Client: What is the target, and where does the antibody meet it?

Consultant: It is a bacterial YdeI/OmpD-associated family protein. The site is a mostly helical surface mixing charged and hydrophobic side chains. Every structure and binding effect here is computed, not measured.

Client: Here is the target: MKKDFSSLKRPKYPMPEFIDEALAKHKLYEKYESRPAYQQNDYIHWISSAKREETRQKRLLQMLDELKKGGKYMNMEYKGK

And the starting Fv: VH: QVQLQESGPGLVKPSETLSLTCTVSGFSISLRYWHWVRQAPGKGLEWLGVIDLFGIPTYNTPFTSRLTISVDTSKNQFSLKLSSVTAADTAVYYCARSRSLALAHWGQGTLVTVSS VL: EIVLTQSPDFQSVTPKEKVTITCRASQSVESNLHWYQQKPDQSPKLLIKHASKLESGIPSRFSGSGSGTDFTLTINSLEAEDAATYYCQQAYSDIETFGQGTKLEIK

Predicted complex (target, then binder):
Amino acid sequence: MKKDFSSLKRPKYPMPEFIDEALAKHKLYEKYESRPAYQQNDYIHWISSAKREETRQKRLLQMLDELKKGGKYMNMEYKGK
Amino acid sequence: QVQLQESGPGLVKPSETLSLTCTVSGFSISLRYWHWVRQAPGKGLEWLGVIDLFGIPTYNTPFTSRLTISVDTSKNQFSLKLSSVTAADTAVYYCARSRSLALAHWGQGTLVTVSS
Amino acid sequence: EIVLTQSPDFQSVTPKEKVTITCRASQSVESNLHWYQQKPDQSPKLLIKHASKLESGIPSRFSGSGSGTDFTLTINSLEAEDAATYYCQQAYSDIETFGQGTKLEIK
Repeated sequence: MKKDFSSLKRPKYPMPEFIDEALAKHKLYEKYESRPAYQQNDYIHWISSAKREETRQKRLLQMLDELKKGGKYMNMEYKGK
Repeated sequence: QVQLQESGPGLVKPSETLSLTCTVSGFSISLRYWHWVRQAPGKGLEWLGVIDLFGIPTYNTPFTSRLTISVDTSKNQFSLKLSSVTAADTAVYYCARSRSLALAHWGQGTLVTVSS
Repeated sequence: EIVLTQSPDFQSVTPKEKVTITCRASQSVESNLHWYQQKPDQSPKLLIKHASKLESGIPSRFSGSGSGTDFTLTINSLEAEDAATYYCQQAYSDIETFGQGTKLEIK
């Protein structure tokens, strides 16, 4: 189910290839798409804006883990799915 | 542009270990999925395995006991080791990078012959 | 293991004709099916990704269709340079597989 991004207060960021591929490869696309639009968009920005590749990798790993386990969003408590 | 080049011995004796390195240039090895594929003379393509962006490999079932894929980020390289080789392992070996899960970039390929 | 079966194994074709190659998966791969061309003594080259998306730089005479288990690569108006072996590949499973290949020759 696709979320409505029209109410975002920030720019909608395009999906980078490396995040897209990681979500598909680890079978987490449905869990990602079940998140609120602001979380989907913020994950992309947060991961992509890191200046060092090692930080981008760490943030990507954290997103994948949070999607797998649920309950968190960028290390913050989240009461949804 | 992304360039991949396989290197290693072209001749390996039976029962020994086949060892190949893929050197990546024009692009960082980090944050990507790196594959090995081989092709025996006159035969089709055979997928061997992949190493993911966290350094965790997945191997095709017949190779799980003999195959090791690894990454050396300091050299921008990834490697294949196939132990206990036989004549059936004679093939052209390709390294490849996926993009959107498709194998978009391929090395030139290197022939490895297993012979006494 | 997901087995991909291509048909035909071999086809001798006349230039400017339409060529159709099929790939059948033993179980659904959704749209995660990709097509490659390999000319003699060359590396494989990606043609079509995700069943129907033409890779950048590939001539528009190539097209792909299908989803699930049945997929088709089509070459509209074959050219002499299209003589090659064609492979389908699935990346839906953690263990990826190729079809056995289809060799096209020019009459």

Consultant: Numbering runs sequentially along each chain. H: and L: mark the antibody's heavy and light chains, and unprefixed residues are the target's. The parent sequence is the best design so far.

Client: What does trial 1, H:Leu101→Asp, do?

Consultant: Predicted binding is greatly reduced. This CDR-H3 leucine rests against Glu21, Ala24 and Lys25, whereas the variant has no reliable placement. Aspartate probably sacrifices nonpolar packing while bringing a negative charge near Glu21.

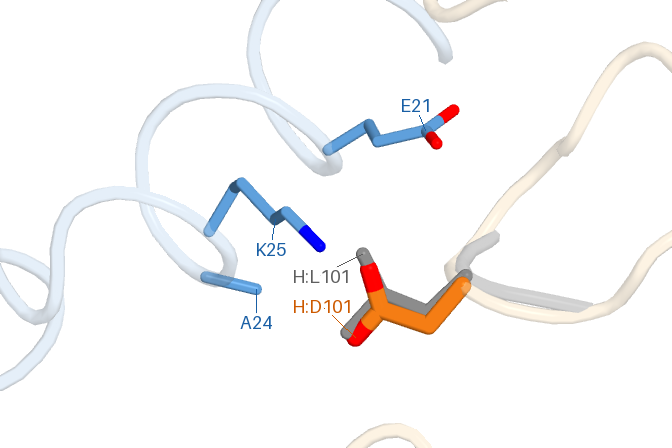
H:Leu101→Asp overlaid on the parent's pose, with the old side chain gray, the new one orange, and target Glu21, Ala24 and Lys25 blue. Each close-up shows one of several predicted models, with close polar atoms joined by dashes; a bond that most other predictions lack is treated as absent in the text.

Client: Trial 2 combines H:Leu31→Phe, H:Arg32→Tyr and H:Tyr33→Phe.

Consultant: It ranks far lower. In the parent's CDR-H1, H:Leu31 lies against Phe18, Arg56 and Gln57, H:Arg32 grazes Phe18, and H:Tyr33 contacts Glu21, Ala22 and Lys25 while hydrogen-bonding to His26. The new contacts are uncertain. Crowding at H:31 or the missing hydroxyl at H:33 could be responsible.

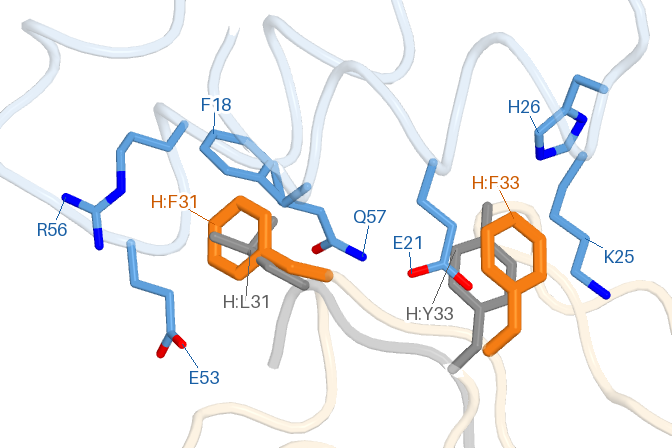
H:Leu31→Phe and H:Tyr33→Phe with Phe18, Glu21, Lys25, His26, Arg56 and Gln57.

Client: And trial 3, H:Leu101→Thr?

Consultant: This is expected to be a much weaker binder, and no dependable pose emerges. Threonine is uncharged, so repulsion cannot be the whole story here. Leucine's nonpolar reach toward Ala24 and the stems of Glu21 and Lys25 seems to matter.

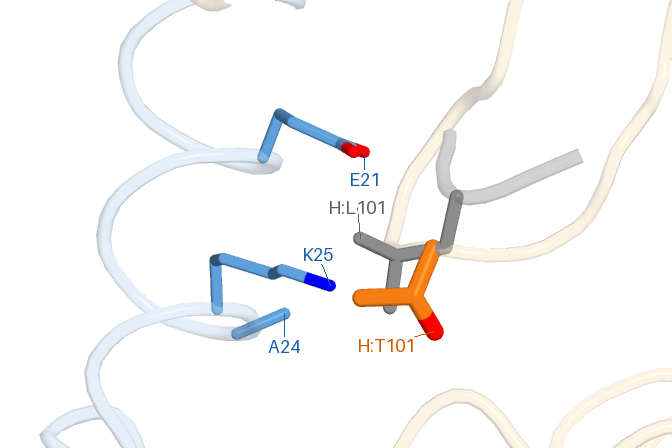
H:Leu101→Thr beside Glu21, Ala24 and Lys25.

Client: Trial 4 is H:Arg99→Ala.

Consultant: Predicted binding is essentially unchanged, so the parent sequence stays. This CDR-H3 arginine leans on Glu17. Alanine only brushes Glu17 and Glu21, while H:Leu101 gains a backbone hydrogen bond to Glu21. The long cationic side chain appears dispensable, even beside acids.

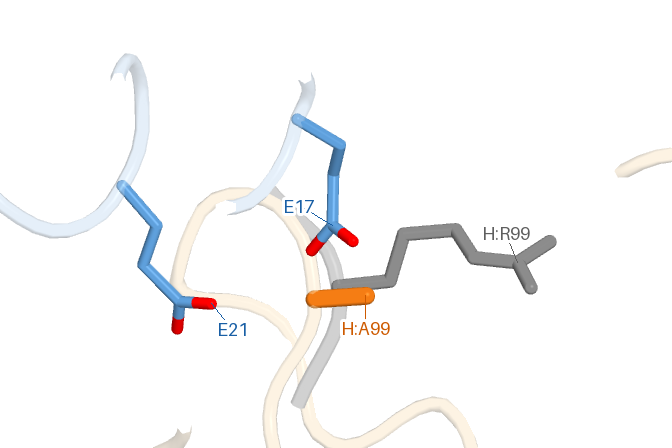
H:Arg99→Ala near Glu17 and Glu21.

Client: What about trial 5, with H:Ser30→Arg, H:Arg32→Leu and H:Val50→Tyr?

Consultant: It ranks lower. The original contacts are all faint: H:Ser30 with Glu53 and Gln57, H:Arg32 with Phe18, and CDR-H2's H:Val50 with Lys25. The variant cannot be placed reliably, and those contacts don't explain the loss.

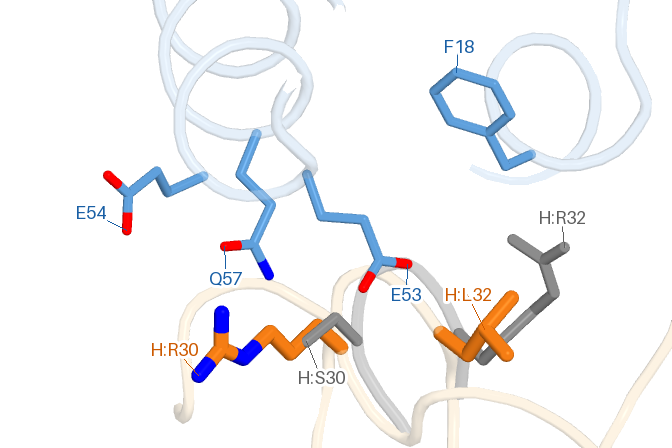
H:Ser30→Arg and H:Arg32→Leu overlaid on the parent's pose, near Phe18, Glu53, Glu54 and Gln57.

Client: Trial 6 brings H:Tyr33→Phe, H:Ser98→Asp and H:Arg99→Tyr.

Consultant: The set is predicted to destabilize the complex severely, leaving its geometry unclear. At stake are H:Tyr33's hydrogen bond to His26, H:Ser98's to Glu21, and H:Arg99's contact with Glu17. Aspartate might repel Glu21, but the swaps cannot be judged separately.

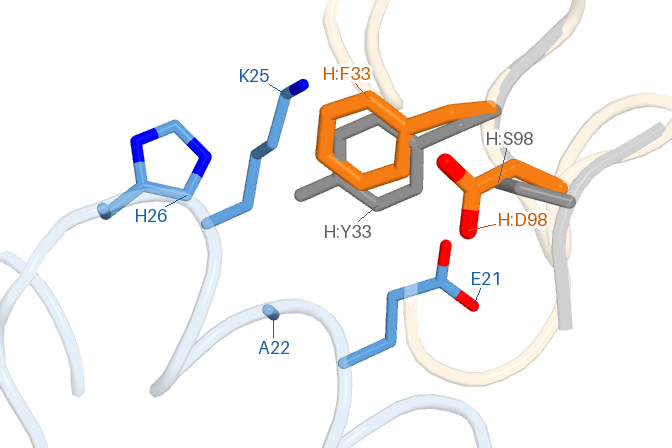
H:Tyr33→Phe and H:Ser98→Asp overlaid on the parent's pose, with Glu21, Ala22, Lys25 and His26.

Client: Trial 7 has H:Arg97→Asn, H:Leu101→Arg and L:Asp94→Glu.

Consultant: Predicted binding is sharply reduced, without a trustworthy pose. Neutral asparagine cannot keep H:Arg97's salt bridge to Glu17, and H:Leu101's packing is put at risk again. Either could matter more than the conservative swap at L:Asp94, which only skims Lys25 from CDR-L3.

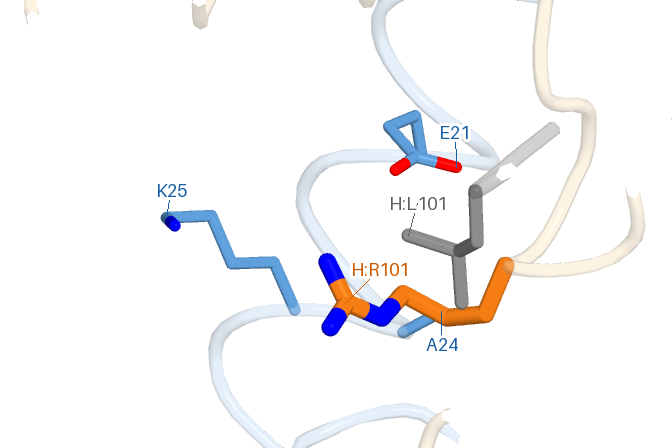
H:Leu101→Arg with Glu21, Ala24 and Lys25.

Client: How does trial 8 fare, with H:Leu53→Phe, H:Ser100→Asp and L:Asp94→Ser?

Consultant: It ranks far lower. In the parent, CDR-H2's H:Leu53 meets Leu60, H:Ser100 makes a backbone hydrogen bond to Glu21, and L:Asp94 hardly reaches Lys25. The new arrangement is unresolved, though a bulky ring or another acid near Glu21 may be unwelcome.

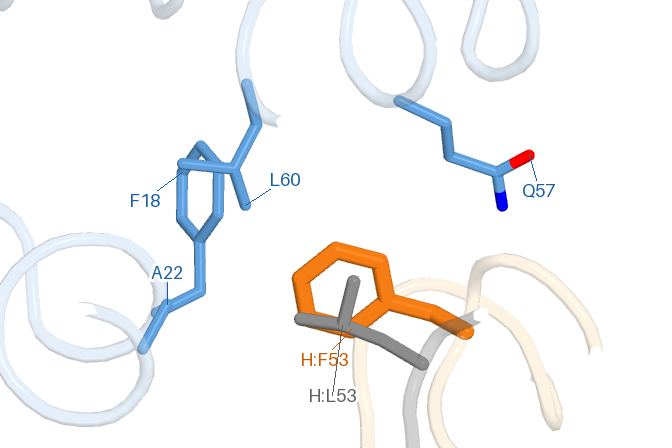
H:Leu53→Phe among Phe18, Ala22, Gln57 and Leu60.

Client: Trial 9 is H:Leu101→Tyr.

Consultant: The variant is expected to be a far weaker binder, with no settled position on the target. Since smaller residues also lose, the patch at Glu21, Ala24 and Lys25 probably suits leucine's particular aliphatic shape.

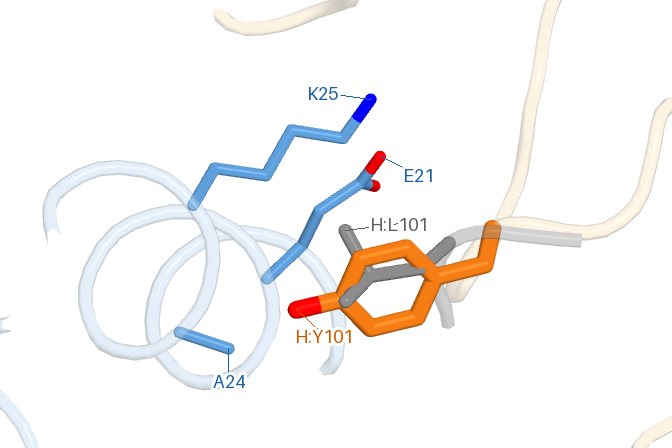
H:Leu101→Tyr next to Glu21, Ala24 and Lys25.

Client: And trial 10, joining H:Leu53→Asp, H:Phe54→Asn and H:Leu101→Phe?

Consultant: These are predicted to destabilize the complex greatly. H:Leu53 covers Leu60, and H:Phe54 nestles against His26, Leu61 and Leu64, a largely hydrophobic surface that short polar residues should match poorly. With H:Leu101 also replaced and no clear pose, the cause stays open.

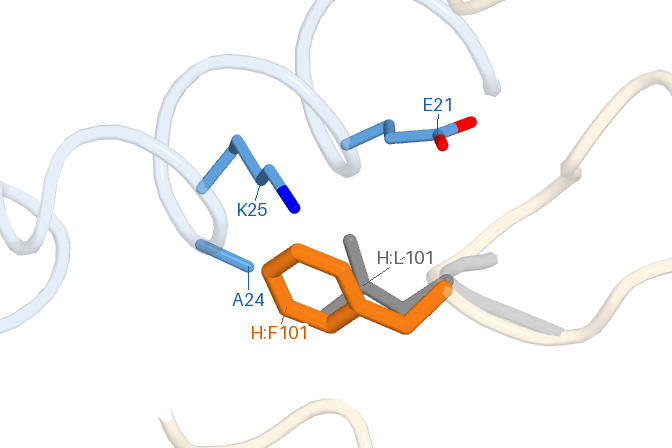
H:Leu101→Phe overlaid on the parent's pose, beside Glu21, Ala24 and Lys25.

Client: What happens in trial 11, H:Ser98→Gly?

Consultant: Predicted binding is much reduced. Serine hydrogen-bonds to Glu21, while the glycine variant's contacts cannot be assigned. Removing the hydroxyl probably costs that bond and may also leave CDR-H3 too flexible.

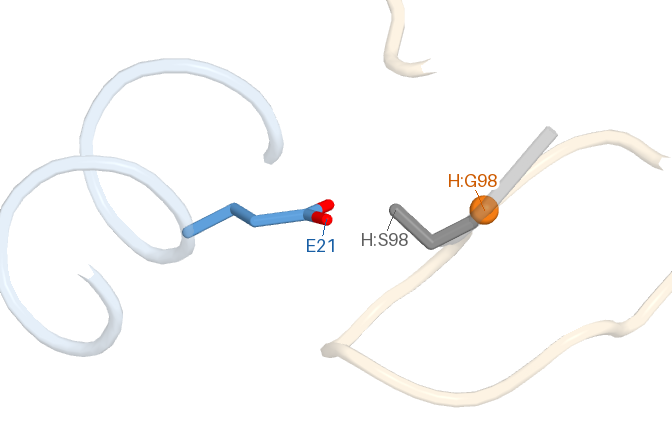
H:Ser98→Gly near Glu21.

Client: Trial 12 is H:Tyr33→Gln.

Consultant: It ranks far lower and finds no convincing pose. Glutamine can form hydrogen bonds, but presumably cannot reproduce a broad ring lying across Glu21, Ala22 and Lys25 while bonding to His26.

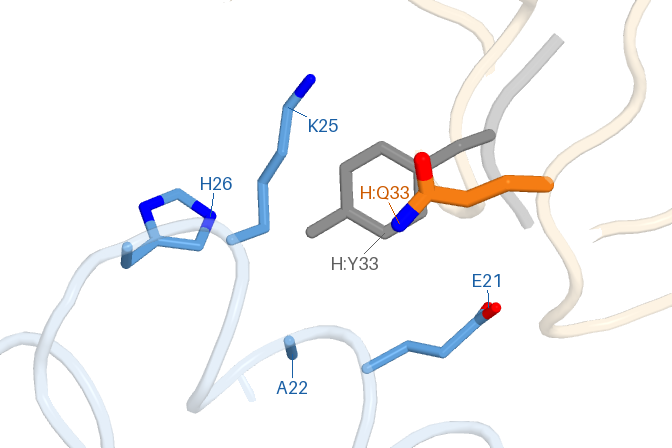
H:Tyr33→Gln with Glu21, Ala22, Lys25 and His26.

Client: And trial 13, L:Ala91→Ser?

Consultant: Predicted binding is improved, and this becomes the parent sequence. Neither residue at this CDR-L3 position touches the target steadily. Elsewhere, H:Asp52 now meets His26, and H:Leu101 gains a backbone hydrogen bond to Glu21. The effect seems indirect, perhaps through loop positioning.

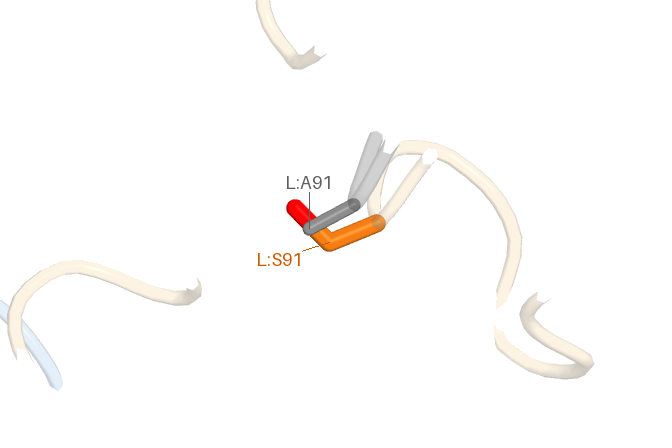
L:Ala91→Ser, with no target residue close enough to draw.

Client: Trial 14 combines H:Ser30→Gly, H:Arg99→Asp and L:Glu30→Ser.

Consultant: This is expected to be a much weaker binder than the new parent. There, H:Ser30 touches Glu53 and hydrogen-bonds to Gln57, H:Arg99 meets Glu17, and CDR-L1's L:Glu30 has no lasting contact. The variant's pose is uncertain, but losing H:Ser30's contacts or putting an acid beside Glu17 could hurt.

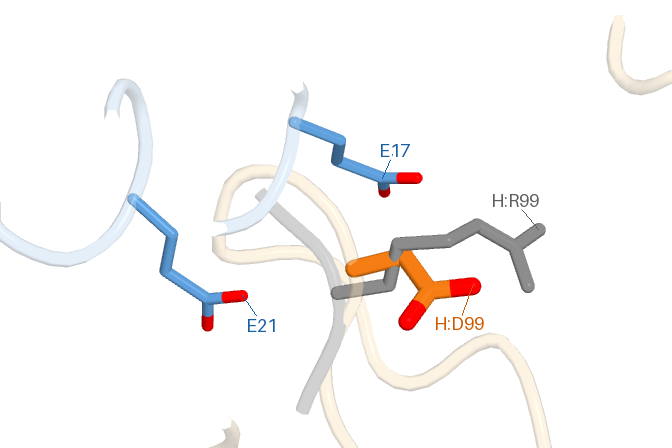
H:Arg99→Asp near Glu17 and Glu21.

Client: Trial 15 has H:Arg32→Tyr, H:Leu53→Ile and H:Arg99→Ala.

Consultant: Together they are predicted to stabilize the complex greatly, and all enter the parent sequence. H:Tyr32 sits against Phe18, which arginine only grazes. H:Ile53 keeps the Leu60 contact, adding Leu61 and a backbone hydrogen bond to Gln57. H:Ala99 largely releases Glu17, while H:Arg97 recovers its starting salt bridge there, and H:Ser30 shifts its packing from Glu53 to Gln57. As the alanine swap alone is neutral in trial 4, better aromatic and aliphatic packing is a plausible explanation, though neither other swap is isolated.

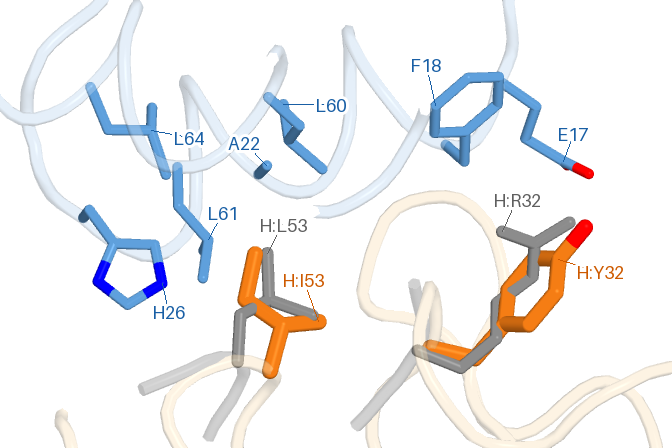
H:Leu53→Ile and H:Arg32→Tyr with Phe18, Ala22, His26, Leu60, Leu61 and Leu64.

Client: What about trial 16, with H:Ser28→Asn, H:Tyr33→Glu and L:Tyr92→Phe?

Consultant: It ranks far lower and is not kept. In the parent, H:Ser28 hydrogen-bonds to Glu53, H:Tyr33 spans Glu21, Ala22, Lys25 and His26, and L:Tyr92 makes a backbone hydrogen bond to Lys27. The new contacts are unknown. Trading the H:Tyr33 ring for an acid near Glu21 is a likely contributor.

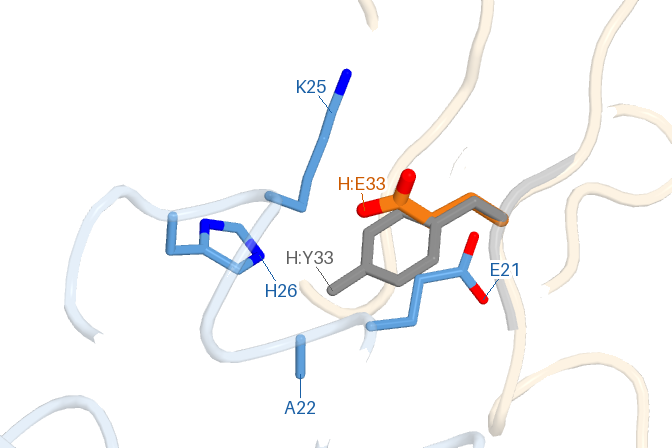
H:Tyr33→Glu overlaid on the parent's pose, with Glu21, Ala22, Lys25 and His26.

Client: Which design is best overall?

Consultant: The one from trial 15, carrying H:Arg32→Tyr, H:Leu53→Ile, H:Arg99→Ala and L:Ala91→Ser. It ranks far higher than the start, with moderate confidence in its predicted interface.

Its sequence is: VH: QVQLQESGPGLVKPSETLSLTCTVSGFSISLYYWHWVRQAPGKGLEWLGVIDIFGIPTYNTPFTSRLTISVDTSKNQFSLKLSSVTAADTAVYYCARSASLALAHWGQGTLVTVSS VL: EIVLTQSPDFQSVTPKEKVTITCRASQSVESNLHWYQQKPDQSPKLLIKHASKLESGIPSRFSGSGSGTDFTLTINSLEAEDAATYYCQQSYSDIETFGQGTKLEIK

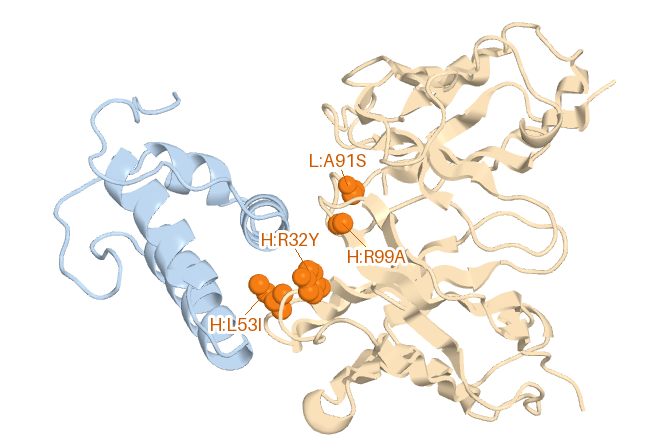
The whole final complex, with the target pale blue, the binder pale orange, and side chains that differ from the start as orange spheres.

Client: So what does this target want from a binder?

Consultant: Around Glu21, the predictions favor leucine at H:101, tyrosine at H:33 reaching His26, and a hydrogen-bonding serine at H:98, each supported by single swaps. On less direct evidence, they favor nonpolar cover of Phe18 by H:Leu31 and H:Tyr32, and of Leu60, Leu61 and Leu64 by H:Ile53 and H:Phe54. Polar contacts complete the interface: H:Arg97 with Glu17, H:Ser28 and H:Ser30 with Glu53, and L:Tyr92 with Lys27. Serine is preferred at L:91, and H:99 can be small.

The predictions disfavor short polar or bulky replacements for H:Leu101, losing H:Tyr33's ring, and glycine at H:98. New acids in CDR-H3 near Glu17 and Glu21 also look best avoided, although most appear only alongside other swaps.